# Designing a nanobody against an Aeromonas DUF3987 protein

The target is a DUF3987 domain-containing protein from Aeromonas salmonicida.

Target sequence: MRTCLTLSPEAAAKWHTEYNRIELMCGQTGSLREYRDYASKQLEHVARIAGVLEAFVTGNVVISEHTMHAAIQLASYYLDSFIHLMADDTLPEEMEDELELEKWLHKNHCRFNFKSIPKNYIRQHGPNRLRNSQRLTRTLERLQMKGKVQVYKTGKTWHVHISHNNGIVPGI

Starting nanobody, numbered sequentially like the target: QVQLVESGGGLVQPRGSLRLSCAASGFTSLINQMSWYRQAPGKEREMVSTIQFFIDTINYSDSVKGRFTISRDNAKNTVYLHMNSLKPEDTAVYYCNAETLSSSPWGQGTQVTVSS

Predicted complex (target, then binder):
């Protein structure tokens, strides 16, 4: 008897986390606003990839958390590549700012145990070109709209998290 | 300029319910969180509830826990405050606040009055 693929509870939780991330990016100022049709297909692609991966690895019809995570990473790579290629209208100087910040965040997130980095720390110790509050804020907003970082506020302090698809829960 | 419009306030009897809405428009940057505050006559404005959009963290003041529920509808850029088991001490002007990295605008407020 052929059966439909289903999600384990843990895989479903990861799927819902990814759904929330995509939904946020489809909001008024999100990077996927003009690509809502593609965004709705993203979660379908994730499910198809997860199904193929689980069947190949285990032969099971219940998709595990590990398989869902891998599927999300692969689908996100293709979506990011497509969006970057098709719709990036950032000016050259702004592109350099984004690149410098993203590289700096990647190099430094391990000293924060792969959690968030305080925005004030970035302003004080980050790339020299971004040690200006307004320039840093604009660069973070552009990266956030592109889904490269997420920001949140704890008390009066803003924190910056690099988007990861390796199963690490975003820092609190 | 982000603009916030509250609605849904009114006069209600004790133990009654209301649903407040805060619709956001005019975005120039991503809204990272939205909050409800309230200010009773002669008192300072106080936090009621906050929802952060990325980490799905919801916080309530102790005075409203179990009675109020905050929720969102991203398609409409709207946040709701479902108020149940209302008490006279909940009487206040309720304000919506949105936070972006660059600004923290407020709505004009909506009056909630709970009378015995």
């Amino acid at each position: 008897m052929r059966t439909c693929l289903t999600l384990s509870p843990e895989a479903a939780a990861k799927w819902h986390t990814e759904y929330n991330r995509i939904e946020l990016m489809c909001g008024q100022t999100g990077s996927l606003r003009e690509y809502r049709d593609y965004a709705s297909k993203q979660l379908e692609h994730v499910a198809r990839i997860a199904g193929v991966l689980e069947a190949f690895v285990t032969g099971n019809v219940v998709i595990s958390e590990h398989t869902m995570h891998a599927a999300i990473q692969l689908a996100s790579y293709y979506l990011d590549s497509f969006i970057h290629l098709m719709a990036d209208d950032t000016l050259p100087e702004e592109m350099e700012d984004e690149l410098e910040l993203e590289k700096w965040l990647h190099k430094n997130h391990c000293r924060f145990n792969f959690k968030s980095i305080p925005k004030n720390y970035i302003r004080q110790h980050g790339p020299n070109r971004l040690r200006n509050s307004q320039r840093l804020t604009r660069t973070l907003e552009r990266l956030q709209m592109k889904g490269k970082v997420q920001v949140y506020k704890t008390g009066k302090t803003w924190h910056v998290h690099i988007s990861h698809n390796n199963g690490i829960v975003p820092g609190i | 300029q982000v603009q916030l419009v509250e609605s849904g306030g009114g006069l209600v009897q004790p133990r009654g319910s209301l649903r407040l809405s805060c619709a956001a428009s005019g975005f120039t940057s991503l809204i990272n969180q939205m909050s409800w505050y309230r200010q009773a006559p002669g008192k300072e404005r106080e936090m009621v509830s906050t929802i952060q959009f990325f980490i799905d963290t919801i916080n309530y003041s102790d005075s409203v826990k179990g009675r109020f529920t905050i929720s969102r509808d991203n398609a409409k850029n709207t946040v709701y405050l479902h108020m149940n088991s209302l008490k006279p001490e909940d009487t206040a002007v309720y304000y919506c606040n949105a936070e972006t990295l660059s600004s923290s605008p407020w709505g004009q407020g909506t009056q909630v009055t709970v009378s015995s």

Nothing here is measured: all structures and effects on binding are computational predictions.

## The binder's Phe54 and Leu30

The first variant changes the binder's Thr28 to His, Phe54 to Thr and Glu99 to Tyr, and is predicted to impair binding relative to the starting design, our initial reference. There, Thr28 grazes target Thr29, Phe54 rests on target Leu24 and Gln150, and Glu99 lies against target Trp158 and forms a salt bridge with target Lys153. The variant cannot be placed reliably, so explanations are inferences from the old contacts. Losing both a ring and a charge pair is a plausible cost.

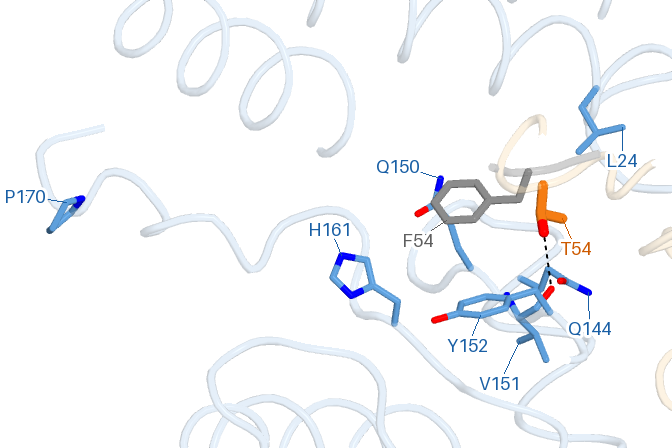
Phe54 to Thr near target Leu24 and Gln150, with the old side chain gray, the new one orange and target residues blue. Only one of the repeated predictions is pictured each time, with dashes for its possible hydrogen bonds; the text goes by what most predictions agree on, which may be fewer bonds.

Leu30 to Asp with Thr100 to Ala also scores below the reference. Leu30 leans on target Gln144, while Thr100 only brushes target Trp158. No dependable pose emerges, perhaps because the short, charged Asp is costly to shield from water.

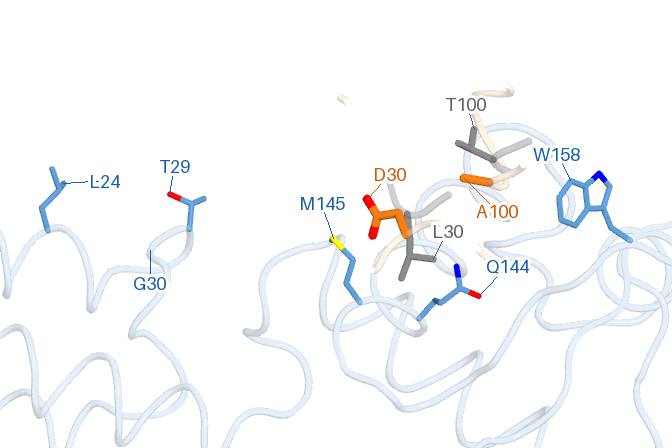
Leu30 to Asp and Thr100 to Ala, with target Gln144 and Trp158.

With Leu30 to Glu and Phe54 to Leu, predicted binding is reduced and the binder's position is uncertain. Glu is longer than Asp but still puts a charge beside target Gln144. Leu keeps position 54 hydrophobic while offering target Leu24 and Gln150 less surface. Either change could be responsible.

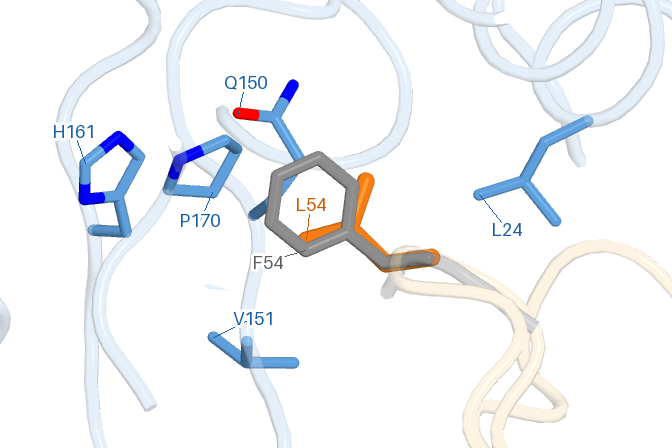
Phe54 to Leu, overlaid on the reference pose, with target Leu24 and Gln150.

## CDR3 and the helix around target Glu141

Combining Ser29 to Thr, Phe53 to Tyr and Leu101 to Asp is expected to hurt binding. In the reference, Ser29 touches target Glu141, Phe53 touches target Leu24, and Leu101 nestles among target Leu140, Glu141, Val151 and Trp158. The variant finds no clear placement. A carboxylate at 101 may be poorly suited to these largely nonpolar surroundings, with an acid already nearby.

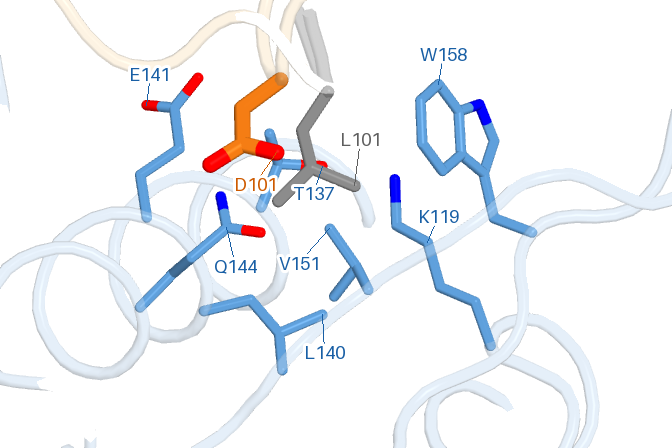
Leu101 to Asp, overlaid on the reference pose, with target Leu140, Glu141, Val151 and Trp158.

Phe54 to Val together with Ser102 to Tyr is predicted to diminish binding, and the complex is poorly defined. The small Ser102 donates a hydrogen bond to target Glu141, whereas Tyr would hold its hydroxyl much farther out. Val also has less reach than Phe toward target Leu24 and Gln150.

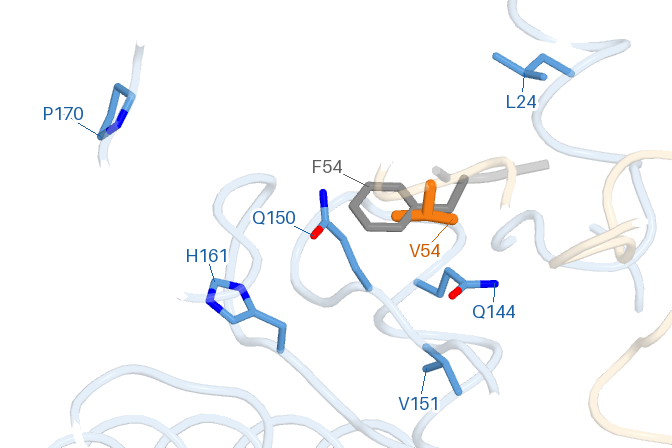
Phe54 to Val, with target Leu24 and Gln150.

A variant carrying Gly26 to Asn, Phe54 to Val and Ser102 to Gly scores below the reference, again without a reliable pose. Gly26 has no lasting contact with the target. Gly at 102 removes the hydroxyl that meets target Glu141, but the repeated Val54 prevents a separate verdict on it.

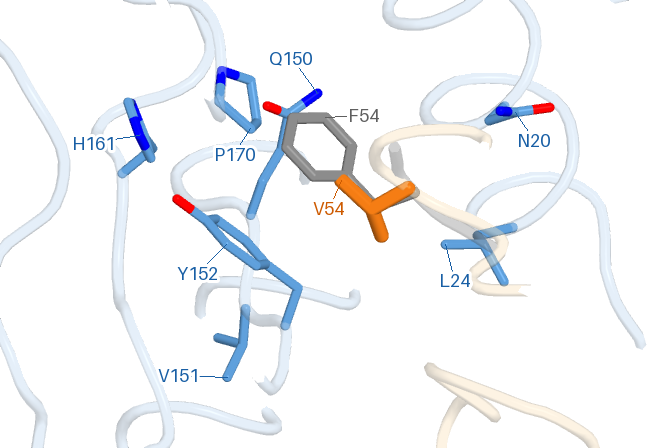
Phe54 to Val, with target Leu24, Gln150 and Tyr152.

Changing Ile55 to Leu and Ser102 to Leu is predicted to impair binding and leaves the docking unresolved. Ile55 sits against target Tyr152, and Leu is a conservative replacement. Position 102 is the likelier problem, since a hydrocarbon side chain cannot hydrogen bond to target Glu141.

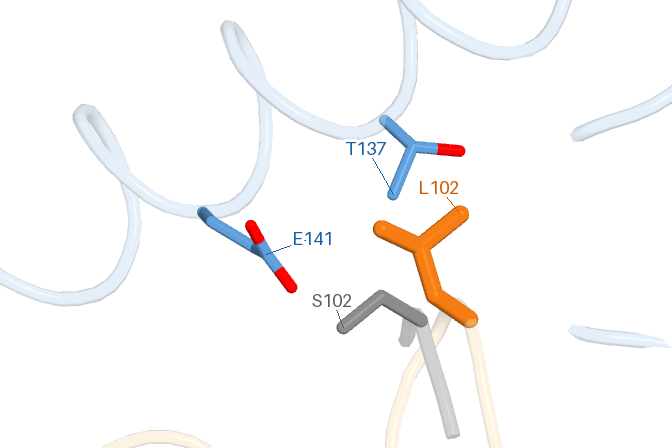
Ser102 to Leu, overlaid on the reference pose, with target Thr137 and Glu141.

For Ser29 to Thr, Phe53 to Trp and Ser102 to Arg, predicted binding is reduced. Arg could in principle pair with target Glu141, but no trustworthy pose shows it doing so. Each change adds bulk at an existing contact, with target Glu141 or Leu24, so crowding is one possible cause.

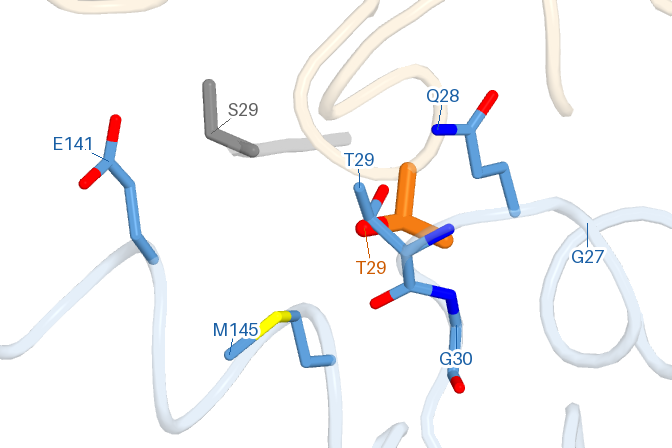
Ser29 to Thr, overlaid on the reference pose, with target Glu141 and Met145.

Ser29 to Thr, Leu30 to Phe and Leu101 to Phe are together expected to hurt binding, and the binder has no settled orientation. The rings preserve the hydrophobic character of both leucines but may fit less well against target Gln144 and between target Leu140 and Trp158. Thr29, shared with earlier variants, remains a suspect too.

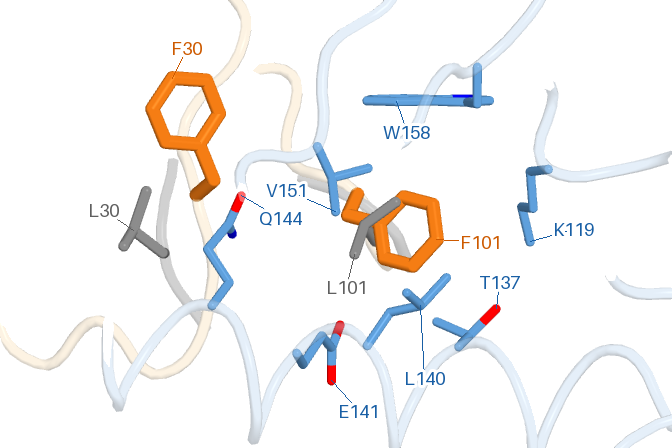
Leu101 to Phe and Leu30 to Phe, with target Leu140, Gln144, Val151 and Trp158.

## The binder's Phe27 at the edge of CDR1

Phe27 to Tyr with Thr100 to Phe scores below the reference. Phe27 lies on target Thr29 and gains only a hydroxyl, while position 100, at the fringe of target Trp158, gains a whole ring. The variant's placement is unreliable, and these light contacts do not explain the result.

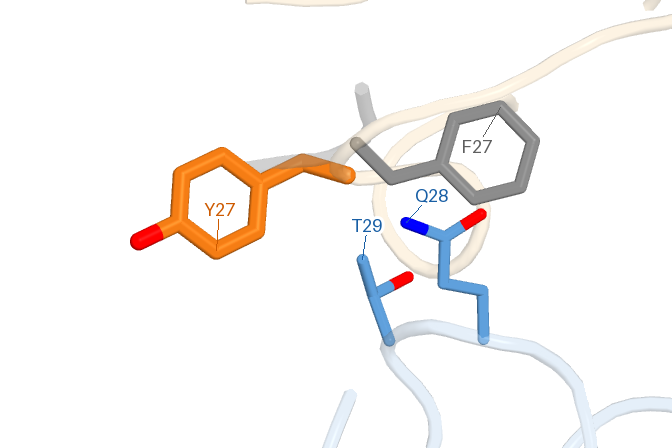
Phe27 to Tyr, overlaid on the reference pose, with target Gln28 and Thr29.

Changing Phe27 to Asn, Leu30 to Tyr and Phe54 to Leu is predicted to diminish binding, with no convincing pose. Rings disappear beside target Thr29 and Leu24, and a larger side chain arrives at target Gln144. Their effects cannot be separated, and the reference is still the starting design.

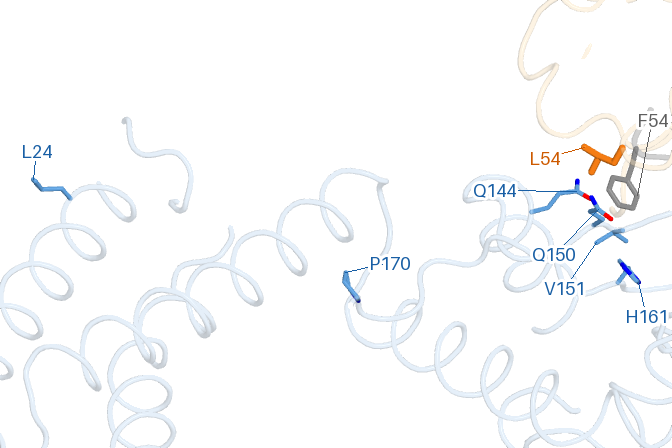
Phe54 to Leu, with target Leu24, Gln150 and His161.

## The binder's position 32 and the target strands

Asn32 to Val with Ile55 to Leu is predicted to improve binding, and this variant becomes the reference. Asn32 had a hydrogen bond to target Gln144 and touched target Trp158. Val gives up the bond and lies against target Val151, Tyr152 and Trp158, a strand surface that can accommodate a nonpolar group. Leu55 keeps the contact with target Tyr152.

The binder also shifts: Phe53 leaves target Leu24, Phe54 now meets target Gln150, Tyr152 and His161, and Ser102 adds a backbone hydrogen bond to target Glu141. The gain may come from this new seating as much as from either side chain.

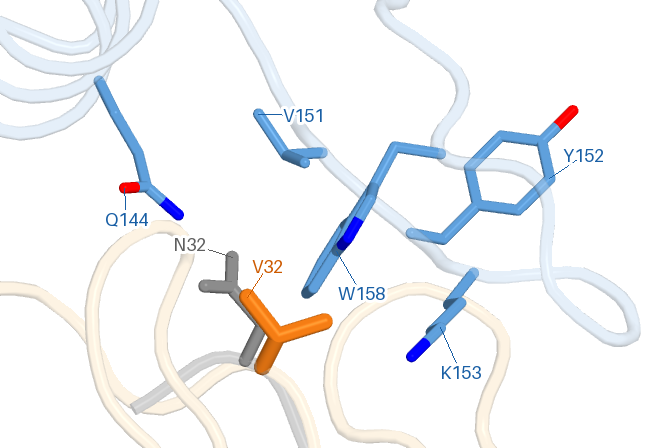
Asn32 to Val, with target Gln144, Val151, Tyr152 and Trp158.

## The binder's position 101, between helix and strand

Phe54 to Leu with Leu101 to Gln scores far below the new reference, and its pose is uncertain. One change removes the ring from target Gln150, Tyr152 and His161. The other puts a polar amide among target Leu140, Val151 and Trp158. Disturbing both patches at once may be too much for this design.

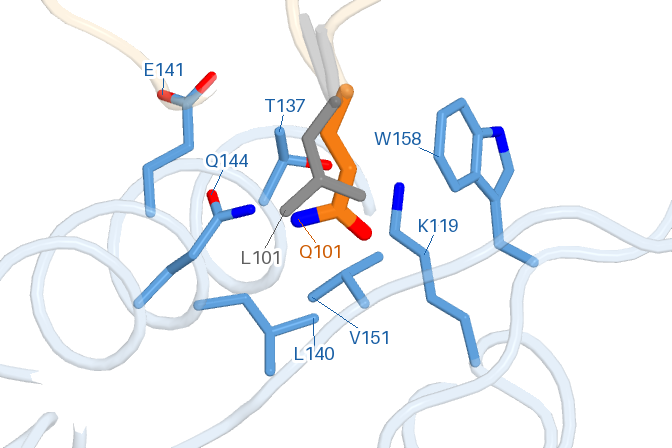
Leu101 to Gln, overlaid on the reference pose, with target Leu140, Glu141, Val151 and Trp158.

With Val32 to Asn, Phe54 to Leu and Leu101 to Gln, predicted binding is again sharply reduced. Asn replaces the nonpolar side chain facing target Val151, Tyr152 and Trp158, and no credible placement results. Restoring Asn32 therefore does not rescue the previous pair of changes.

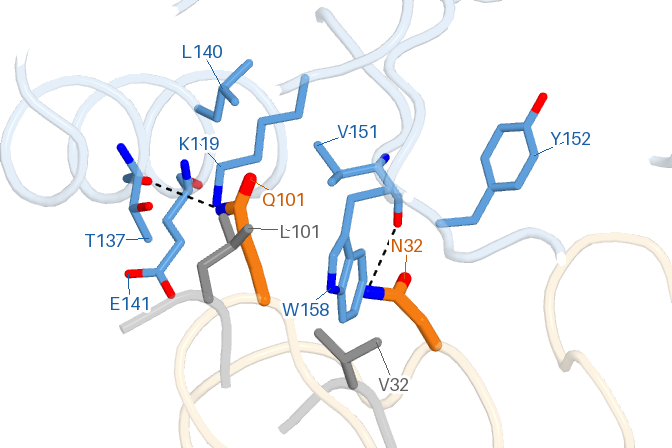
Leu101 to Gln and Val32 to Asn, with target Leu140, Val151, Tyr152 and Trp158.

Asp56 to Gly with Leu101 to Gln is expected to hurt binding. Neither residue at 56 holds a steady target contact. Gln101 forms a hydrogen bond with target Lys119 and touches target Thr137, Val151 and Trp158, giving up target Leu140 and Glu141. As the binder shifts, Val32 loses target Tyr152 and Ser102 loses its hydrogen bonds to target Glu141. These losses may outweigh the new bond, so the reference stays.

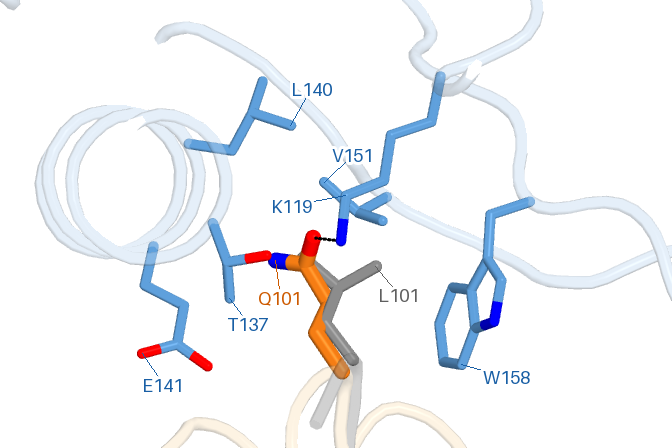
Leu101 to Gln, with the reference overlaid on the new pose, beside target Lys119, Thr137, Val151 and Trp158.

Val32 to Asn, Gln33 to Glu and Leu101 to Gln are together predicted to boost binding greatly, and all are carried into the reference. Gln101 again bonds to target Lys119 while lying along target Thr137, Val151 and Trp158, but this time Ser102 keeps hold of target Glu141. Asn32 sits against target Tyr152, Lys153 and Trp158 and hydrogen bonds to the Lys153 backbone, which a Val side chain cannot do. Phe27 gains target Met145 and Leu30 gains target Glu141, although Ser29 loses a hydrogen bond to that glutamate.

Position 33 has no steady target contact before or after, so contacts do not explain any role it plays. The earlier variant with Asn32 and Gln101 had Leu54 and lacked Glu33, which suggests that the two amides depend on Phe54, Glu33 or both.

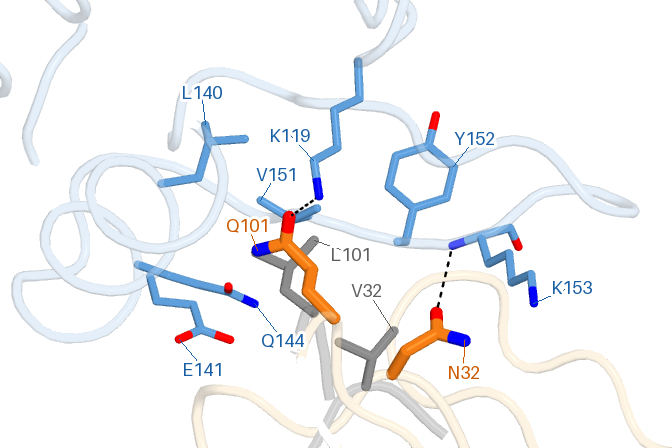
Leu101 to Gln and Val32 to Asn, with target Lys119, Val151, Tyr152 and Lys153.

## The CDR1 and CDR2 flanks

Ser29 to Phe with Phe54 to Asn is predicted to impair binding severely, leaving no well-defined complex. Ser29 bonds to target Gln144 through its backbone, which a bulky ring could displace. The small, polar Asn54 would also cover less of target Gln150, Tyr152 and His161.

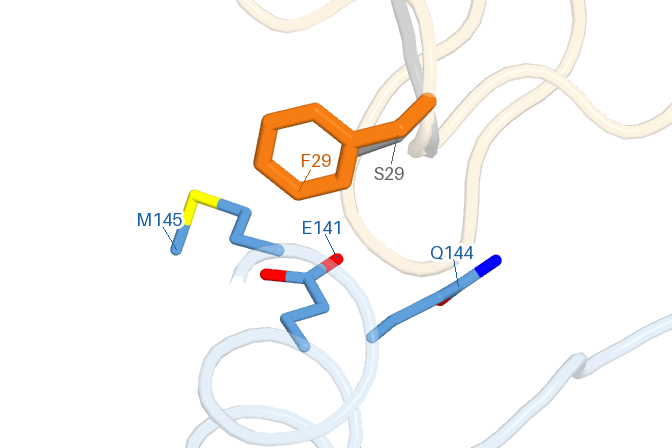
Ser29 to Phe, overlaid on the reference pose, with target Glu141, Gln144 and Met145.

With Phe53 to Leu, Phe54 to Leu and Ser104 to Asn, predicted binding is essentially unchanged, and the reference is kept. Positions 53 and 104 stay free of steady target contacts. The pose shifts, and Leu54 retains target Gln150 and Tyr152 but not His161. The ring thus appears dispensable here, perhaps because the rest of the interface now holds more firmly.

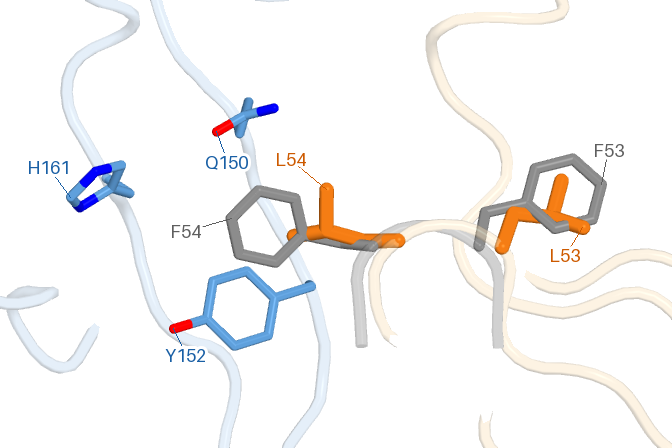
Phe54 to Leu and Phe53 to Leu, with target Gln150, Tyr152 and His161.

## The interface as a whole

The best design differs from the start by Gln33 to Glu, Ile55 to Leu and Leu101 to Gln, with position 32 back at Asn. It scores far above the starting design, and its modelled interface is of moderate confidence.

Final nanobody: QVQLVESGGGLVQPRGSLRLSCAASGFTSLINEMSWYRQAPGKEREMVSTIQFFLDTINYSDSVKGRFTISRDNAKNTVYLHMNSLKPEDTAVYYCNAETQSSSPWGQGTQVTVSS

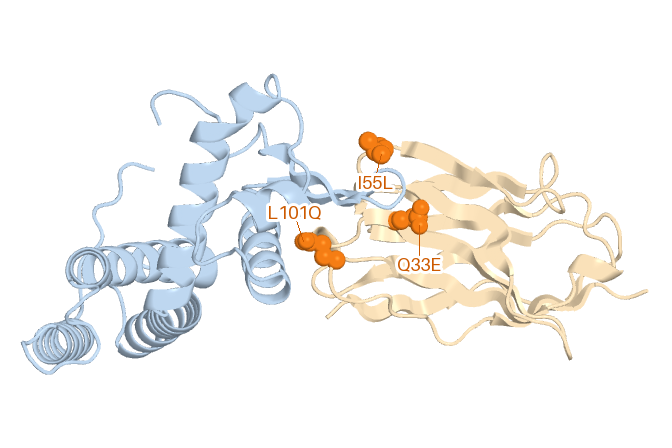
The final complex, with the target pale blue, the binder pale orange and side chains that differ from the start as orange spheres.

The predictions favor a binder that spans the target's helical face and the adjoining strands. On the helical side, that means nonpolar Phe27 and Leu30 against target Met145, a small Ser29 whose backbone reaches target Gln144, and a small donor, Ser102, for target Glu141. Between helix and strand they favor the long, neutral Gln101, which lies along target Trp158 and reaches target Lys119, though its benefit appears only alongside Asn32 and Glu33.

On the strands, they favor the amides Asn32 and Gln52 for the backbone of target Lys153, acidic Glu99 for its side chain, and hydrophobic residues at 54 and 55 against target Tyr152. Phe is the safer choice at 54, with Leu tolerated only in the final setting.

Changes to avoid include acids at 30 or 101, small or polar residues at 54, added bulk at 29 and replacements for Ser102. Each appears only in combination with other changes, so these cautions are inferred from variants predicted to bind less well.